Changes to a minibinder against TsaE

The target is the tRNA threonylcarbamoyladenosine biosynthesis protein TsaE from Candidatus Cloacimonadota.

Target sequence: MEPPVTKPKTIKLDSEQDTRDLAAFIAPLLRPGDVICLYGDLGSGKTFFARALAAKLGITDLVDSPSFVLFKEYSGGKFPFYHLDLYRLKNKAEFLDLGITDLIDSGVTLIEWPELAARYLPDRIMNLSLRFVFEGRQRSVEIIAKGRFSDYFV

Starting binder sequence: MEIEIEKRIRRHSPNMLEVEMLFRDKNGKLRRRRVILAFEPEFSEEEKIEVLREVVRWSERIVRLAL

Folding the sequences together gives this model.
Amino acid sequence: MEPPVTKPKTIKLDSEQDTRDLAAFIAPLLRPGDVICLYGDLGSGKTFFARALAAKLGITDLVDSPSFVLFKEYSGGKFPFYHLDLYRLKNKAEFLDLGITDLIDSGVTLIEWPELAARYLPDRIMNLSLRFVFEGRQRSVEIIAKGRFSDYFV
Amino acid sequence: MEIEIEKRIRRHSPNMLEVEMLFRDKNGKLRRRRVILAFEPEFSEEEKIEVLREVVRWSERIVRLAL
């Protein structure tokens, strides 16, 4: 029996502090094996959230990557942290060459532009999905929580 | 204070290169960073090496600023 999937919950992000507060809420809930998927267009607040979350995990050197970088690993903290930006991912072979499927259970994985990974990974490992939206000068995030995260976003 | 950063370059595939950096932070705790680059197939080896050098310099600078 598959774990329950919550109905999408939408939260307004009226300021950068709202985004930091969301990250501060999520960070202590994270355990090795968790996969967080970030959806949204450029300028939607997705990357700001990624930095805020990383900072709460003790990673202060997570910044936007140069072109060509698909994967970054941060080890030496409480658990390994894996950051994927799959915008330029071309195919399944390239994804497999990253070796992320062997690493998922050892740390926390954050995936930007996860649409390509969804074709190569079972949906059940994508525990938390955040869709950042910027429309009408308003930012918001739609949250879909699976498995153990479903209790925190009722 | 200068932070010693040990660097290792690996090739995952013809179009994918990895940089691994190992260093100790200001508290003496061992930290590791890995960065994996992917290239379009039409890039020459010389072009890939040029990009790799820029990413290595960028990555090292970021690590030093965060410490």
């Amino acid at each position: 029996m598959e774990p329950p999937v919550t109905k999408p919950k939408t939260i307004k992000l009226d300021s950068e502090q709202d985004t930091r507060d969301l990250a501060a809420f999520i960070a202590p809930l994270l355990r090795p094996g968790d996969v967080i998927c970030l959806y949204g267009d450029l300028g939607s607040g997705k990357t700001f959230f990624a930095r805020a979350l990383a900072a709460k995990l003790g990673i202060t050197d997570l910044v936007d990557s140069p072109s060509f970088v698909l994967f970054k690993e941060y080890s030496g903290g409480k658990f390994p942290f894996y950051h994927l930006d799959l915008y330029r991912l071309k195919n399944k072979a390239e994804f497999l060459d990253l070796g992320i499927t062997d690493l998922i259970d050892s740390g926390v994985t954050l995936i930007e532009w996860p649409e390509l990974a969804a074709r190569y990974l079972p949906d059940r490992i994508m525990n938390l999905s955040l869709r950042f939206v910027f429309e009408g000068r308003q930012r918001s995030v739609e949250i879909i929580a699976k498995g153990r995260f479903s209790d925190y976003f009722v | 204070m200068e932070i010693e950063i040990e660097k290792r370059i690996r090739r995952h595939s013809p179009n994918m290169l990895e940089v691994e950096m190992l260093f100790r932070d200001k508290n003496g705790k061992l930290r590791r960073r890995r960065v994996i680059l992917a290239f379009e197939p039409e890039f020459s080896e010389e072009e890939k090496i040029e990009v790799l050098r820029e990413v290595v310099r960028w990555s090292e600078r970021i690590v030093r600023l965060a410490l």

Every structure and every effect on binding described here comes from computation, not experiment.

1. We change V to I at binder position 51, a helix residue that rests against the target's F68. The change has essentially no effect on predicted binding, and the starting binder remains the parent sequence. The variant cannot be placed reliably on the target, so how the extra methyl group fits is unclear.

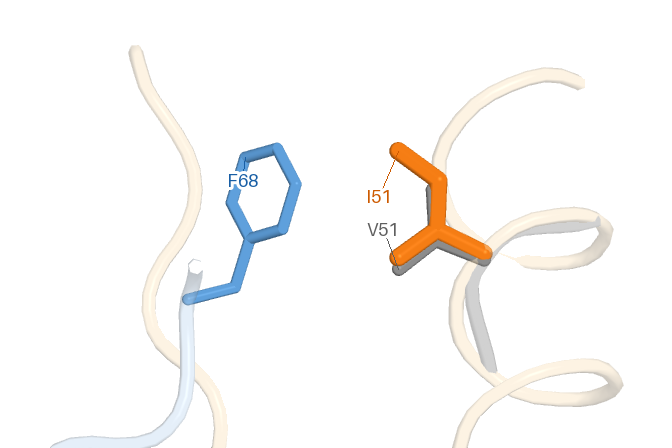
V to I at position 51 beside target F68, with the old side chain gray, the new one orange and the target residue blue. The close-ups each come from a single predicted structure, whose polar contacts are dashed; some don't hold up in repeat predictions, and the text doesn't count them.

2. This variant changes R to D at position 32 and R to H at position 34, in the binder's third strand. Both arginines form salt bridges with target E73. The predicted strength of binding shrinks. No dependable model of the complex emerges, but losing both arginines and setting an aspartate near E73 probably turns attraction into repulsion.

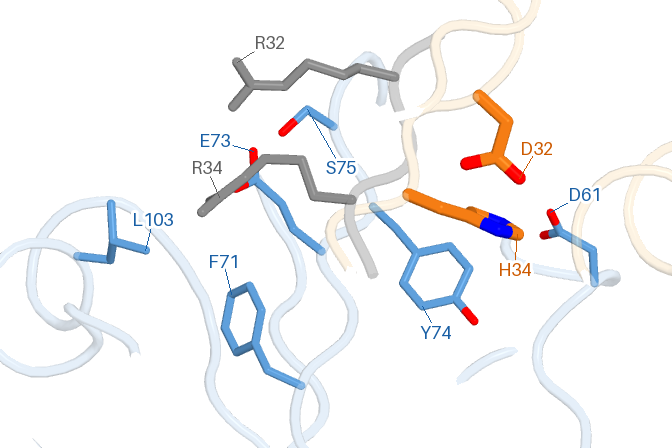
R to D at position 32 and R to H at position 34, overlaid on the parent's pose near target F71, E73 and S75.

3. In the same strand we change I to M at position 36 and L to K at position 37. I36 lies against target F71 and L98, and L37 against target F68. The computed effect on binding is detrimental. The new contacts are uncertain; a flexible methionine, a charged lysine or both may suit this hydrophobic surface poorly.

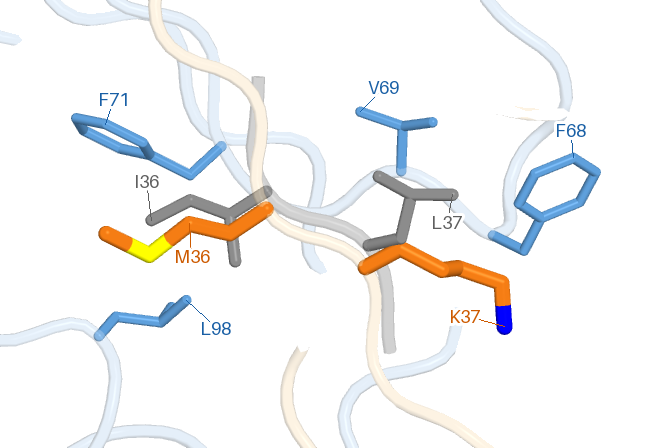
I to M at position 36 and L to K at position 37, with target F68, V69, F71 and L98.

4. Next come R to L at position 31, which only grazes target S75, G76 and G77, and I to V at position 62, where the helix meets target D61 and V63. The variant wins on predicted affinity and becomes the parent sequence. L31 remains marginal and V62 keeps both partners. Binder R33 gains a hydrogen bond to the target's S75 backbone, and binder R34 and L37 reach target F71 and V69, although some packing against target S65, P66 and E73 is lost. The strand may seat better, but neither change can be credited alone.

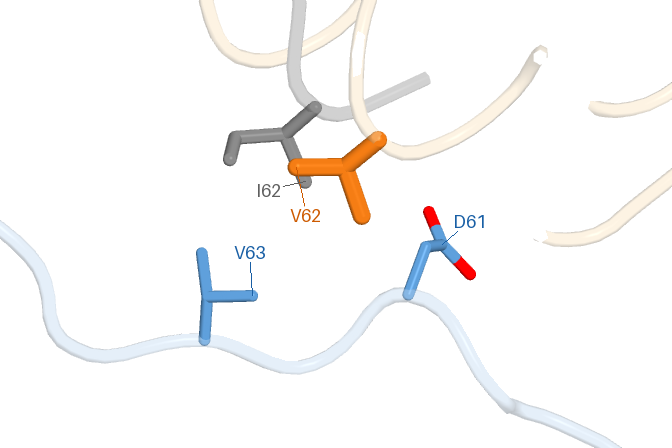
I to V at position 62, with target D61 and V63.

5. We change R to K at position 33 and W to I at position 58. R33 pairs with target D61, leans on Y74 and hydrogen-bonds to the S75 backbone, while binder W58 covers target V63. Together the changes are predicted to impair binding. The geometry is unresolved, but lysine may not reproduce arginine's hydrogen bonding, and isoleucine offers much less surface than tryptophan.

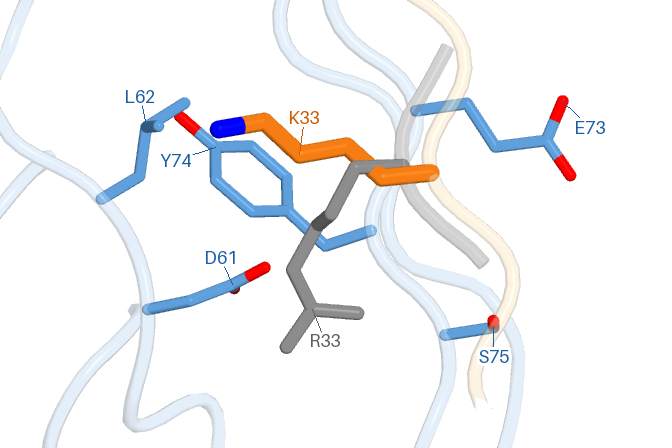
R to K at position 33, with target D61, Y74 and S75.

6. Here the only change is I to Y at position 36, whose backbone pairs with target L70 and F71 and whose side chain meets target F71 and L98. Modelled binding weakens. Without a trustworthy structure, I can only suggest that a large ring with a polar tip fits this patch less well than a compact aliphatic group.

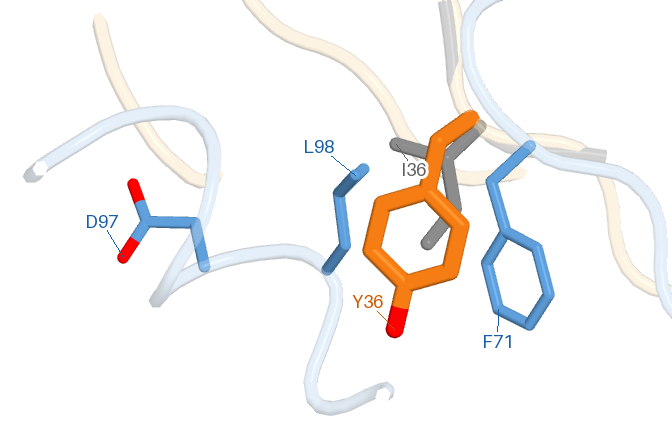
I to Y at position 36, with target F71, D97 and L98.

7. This variant combines M to L at position 16, in the second strand, with R to S at position 32. M16 contacts target E94 and D97, and R32 engages target E73 and S75. The predicted effect is strongly detrimental. The binder's placement is uncertain. Serine cannot keep the salt bridge to E73, which is a plausible cause, though the branched leucine may contribute.

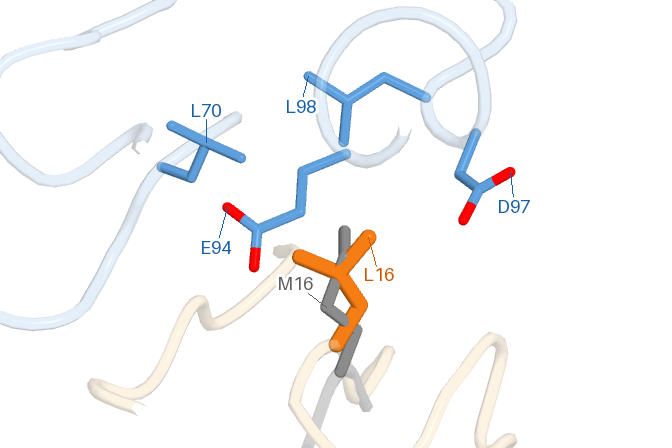
M to L at position 16, with target L70, E94, D97 and L98.

8. We change R to F at position 33 and R to N at position 34, arginines that pair with target D61 and E73, respectively. Against the parent sequence, the variant loses heavily on predicted affinity. There is no reliable model to inspect, but both replacements are neutral and probably leave these acidic target residues less well compensated.

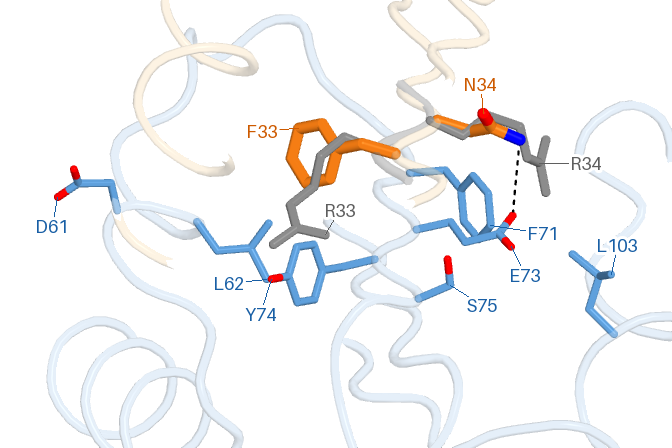
R to F at position 33 and R to N at position 34, with target D61, F71, E73 and Y74.

9. The change is L to Y at position 37, a strand residue nestled against target F68 and V69. Introduced into this binder, it is expected to impair binding. Its contacts cannot be assigned with confidence; the rigid ring may be too bulky for the space leucine occupies.

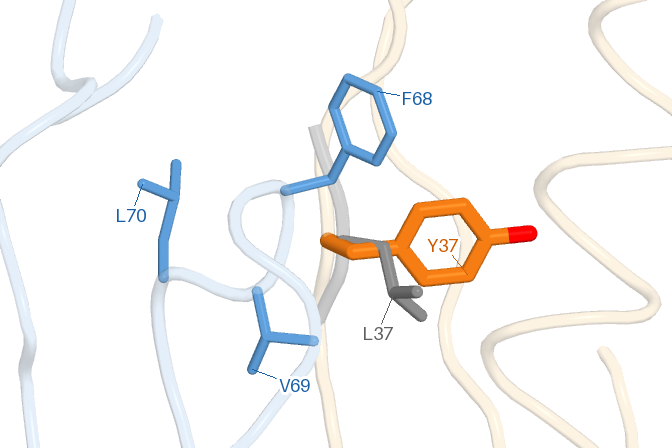
L to Y at position 37, with target F68, V69 and L70.

10. We change V to R at position 35, where the strand touches target V69 and K72. The computed strength of binding falls. The complex is poorly defined, but a long, positive side chain could both crowd the site and repel K72.

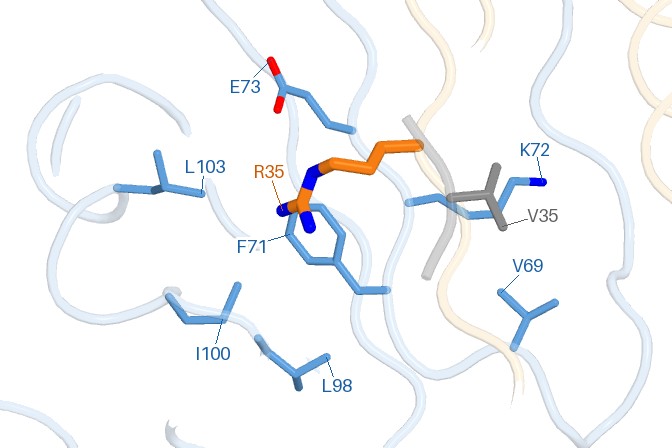
V to R at position 35, overlaid on the parent's pose near target V69, F71, K72 and E73.

11. This variant changes H to Y at position 12 and A to V at position 38. H12, in the first strand, hydrogen-bonds to the backbone of target D97; binder A38 pairs with the backbone of target F68 and touches L70. The modelled effect on binding is unfavorable. V38 keeps those contacts, whereas Y12 merely brushes D97. The lost hydrogen bond is a likely cause, though a cost from valine is not excluded.

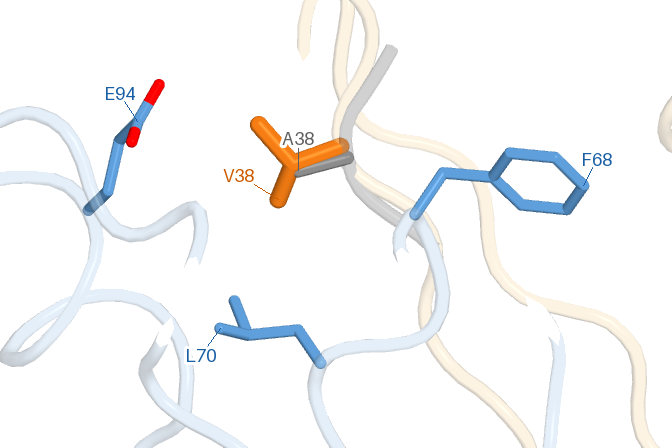
A to V at position 38, with target F68, L70 and E94.

12. We pair R to K at position 33 with E to F at position 40. R33 engages target D61, Y74 and S75, and E40, in a binder loop, forms a salt bridge with target K90. The variant loses on predicted affinity. Its arrangement is uncertain, but phenylalanine cannot supply that salt bridge, and lysine may again be an imperfect substitute for arginine.

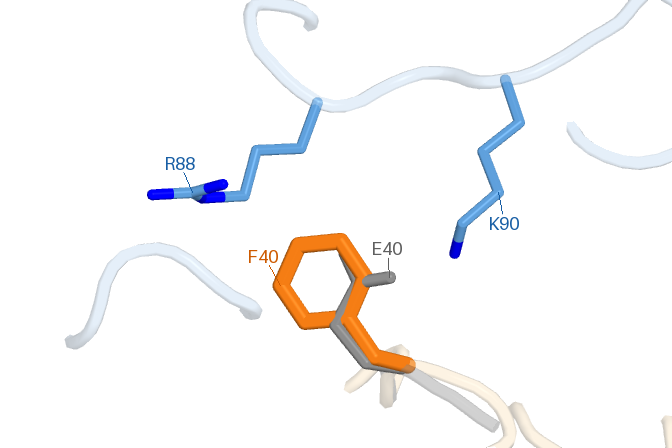
E to F at position 40, overlaid on the parent's pose near target R88 and K90.

13. Here we change R to L at position 32 and I to Y at position 36. R32 contacts target E73 and S75, and I36 sits against target F71 and L98. The changes are predicted to impair binding severely, and no convincing structure results. Since the tyrosine alone costs less in variant 6, replacing R32 appears to add to the damage, probably through the lost salt bridge.

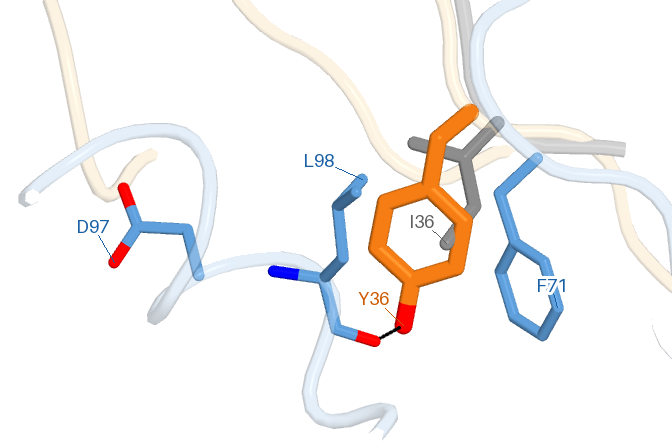
I to Y at position 36, shown with target F71, D97 and L98.

14. We change H to W at position 12 and E to D at position 40, the partners of the target's D97 backbone and K90, respectively. Predicted binding weakens. Yet W12 lies against target D97 and L98, D40 pairs with target R88 and K90, and the helix regains contact with target S65 and P66. These gains do not explain the result, although the histidine's hydrogen bond is missing, as in variant 11.

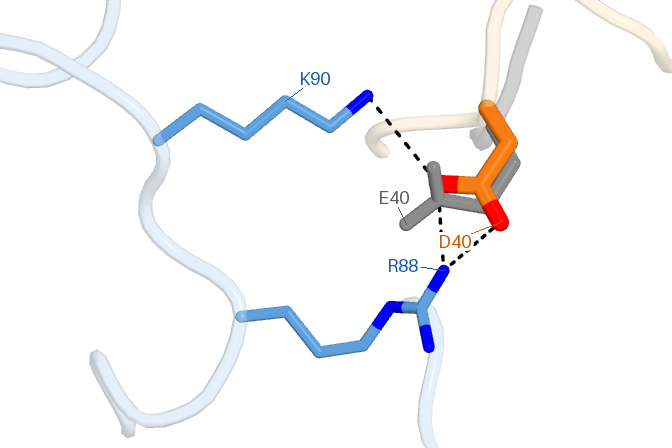
E to D at position 40, with target R88 and K90.

15. The change is V to A at position 35, which contacts target V69 and K72. The computed effect on binding is favorable, and this variant becomes the parent sequence. A35 only skims the target, while V55 on the binder's helix now reaches target V69. A smaller side chain may let the surfaces settle together, which would also fit the result with arginine here.

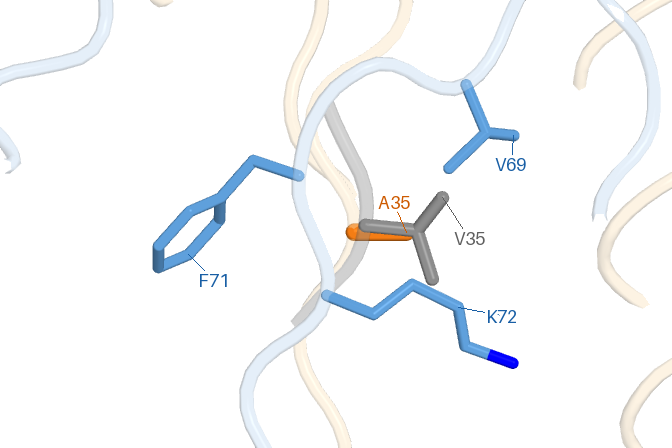
V to A at position 35, with target V69, F71 and K72.

16. We change A to W at position 38, beside target F68 and L70, and E to Q at position 40, the partner of target K90. The variant falls behind the parent sequence in predicted affinity. W38 keeps the alanine's contacts and adds target E94, but Q40 hardly reaches K90. The lost salt bridge may outweigh the added packing, or the tryptophan's bulk may itself be a burden.

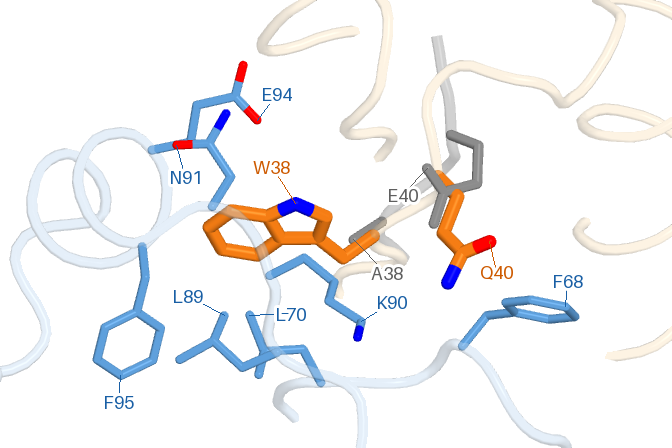
A to W at position 38 and E to Q at position 40, with target F68, L70, K90 and E94.

17. This variant changes F to M at position 43, a loop residue against target F68, and R to E at position 57, a helix residue with no consistent target contact. Together they greatly improve predicted binding, and both are kept. M43 still meets F68, and E57 has no steady partner on the target. Binder E40 gains contact with F68 and a salt bridge to target R88, and binder L31 settles against target G76. Meanwhile, binder L37 and F39 leave F68, and binder V62 leaves target V63. Methionine may let the loop rearrange, and the charge reversal may act indirectly, but their effects cannot be separated.

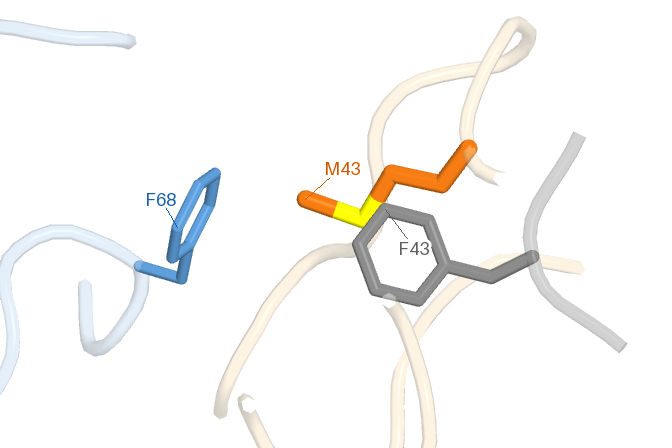
F to M at position 43, with target F68.

Variant 17 is the best design overall and is predicted to bind far better than the starting binder. It carries R to L at position 31, V to A at position 35, F to M at position 43, R to E at position 57 and I to V at position 62.

Final sequence: MEIEIEKRIRRHSPNMLEVEMLFRDKNGKLLRRRAILAFEPEMSEEEKIEVLREVVEWSERVVRLAL

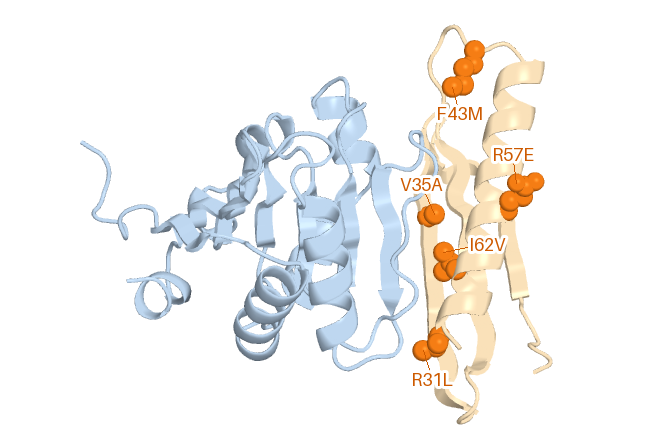
The final complex, with the target pale blue, the binder pale orange and the side chains that differ from the start as orange spheres.

The predictions favor a binder whose strand, at positions 32 to 38, pairs backbone to backbone with the target from F68 to S75. At one end they favor arginines at binder positions 32 to 34, facing target E73 and D61; every variant that replaces any of them fares worse, though always with two changes at once. Further along, they favor a small residue at binder position 35 and aliphatic ones at 36 and 37, against target F71, L98 and V69. Arginine at 35 and tyrosine at 36 or 37 are each disfavored on their own.

Around the strand the evidence comes mostly from paired changes and is less certain. The models favor keeping binder H12 for its hydrogen bond to the target's D97 backbone, binder M16 against target E94, D97 and L98, and binder E40 near target R88 and K90. Hydrophobic helix residues at binder positions 51, 55, 58, 62 and 65 cover the target loop from D61 to V69. The largest predicted gain comes from methionine at binder position 43, against target F68, together with glutamate at 57. Extra bulk for the sake of extra contact is not rewarded in these variants, at least where a hydrogen bond or salt bridge is given up alongside it.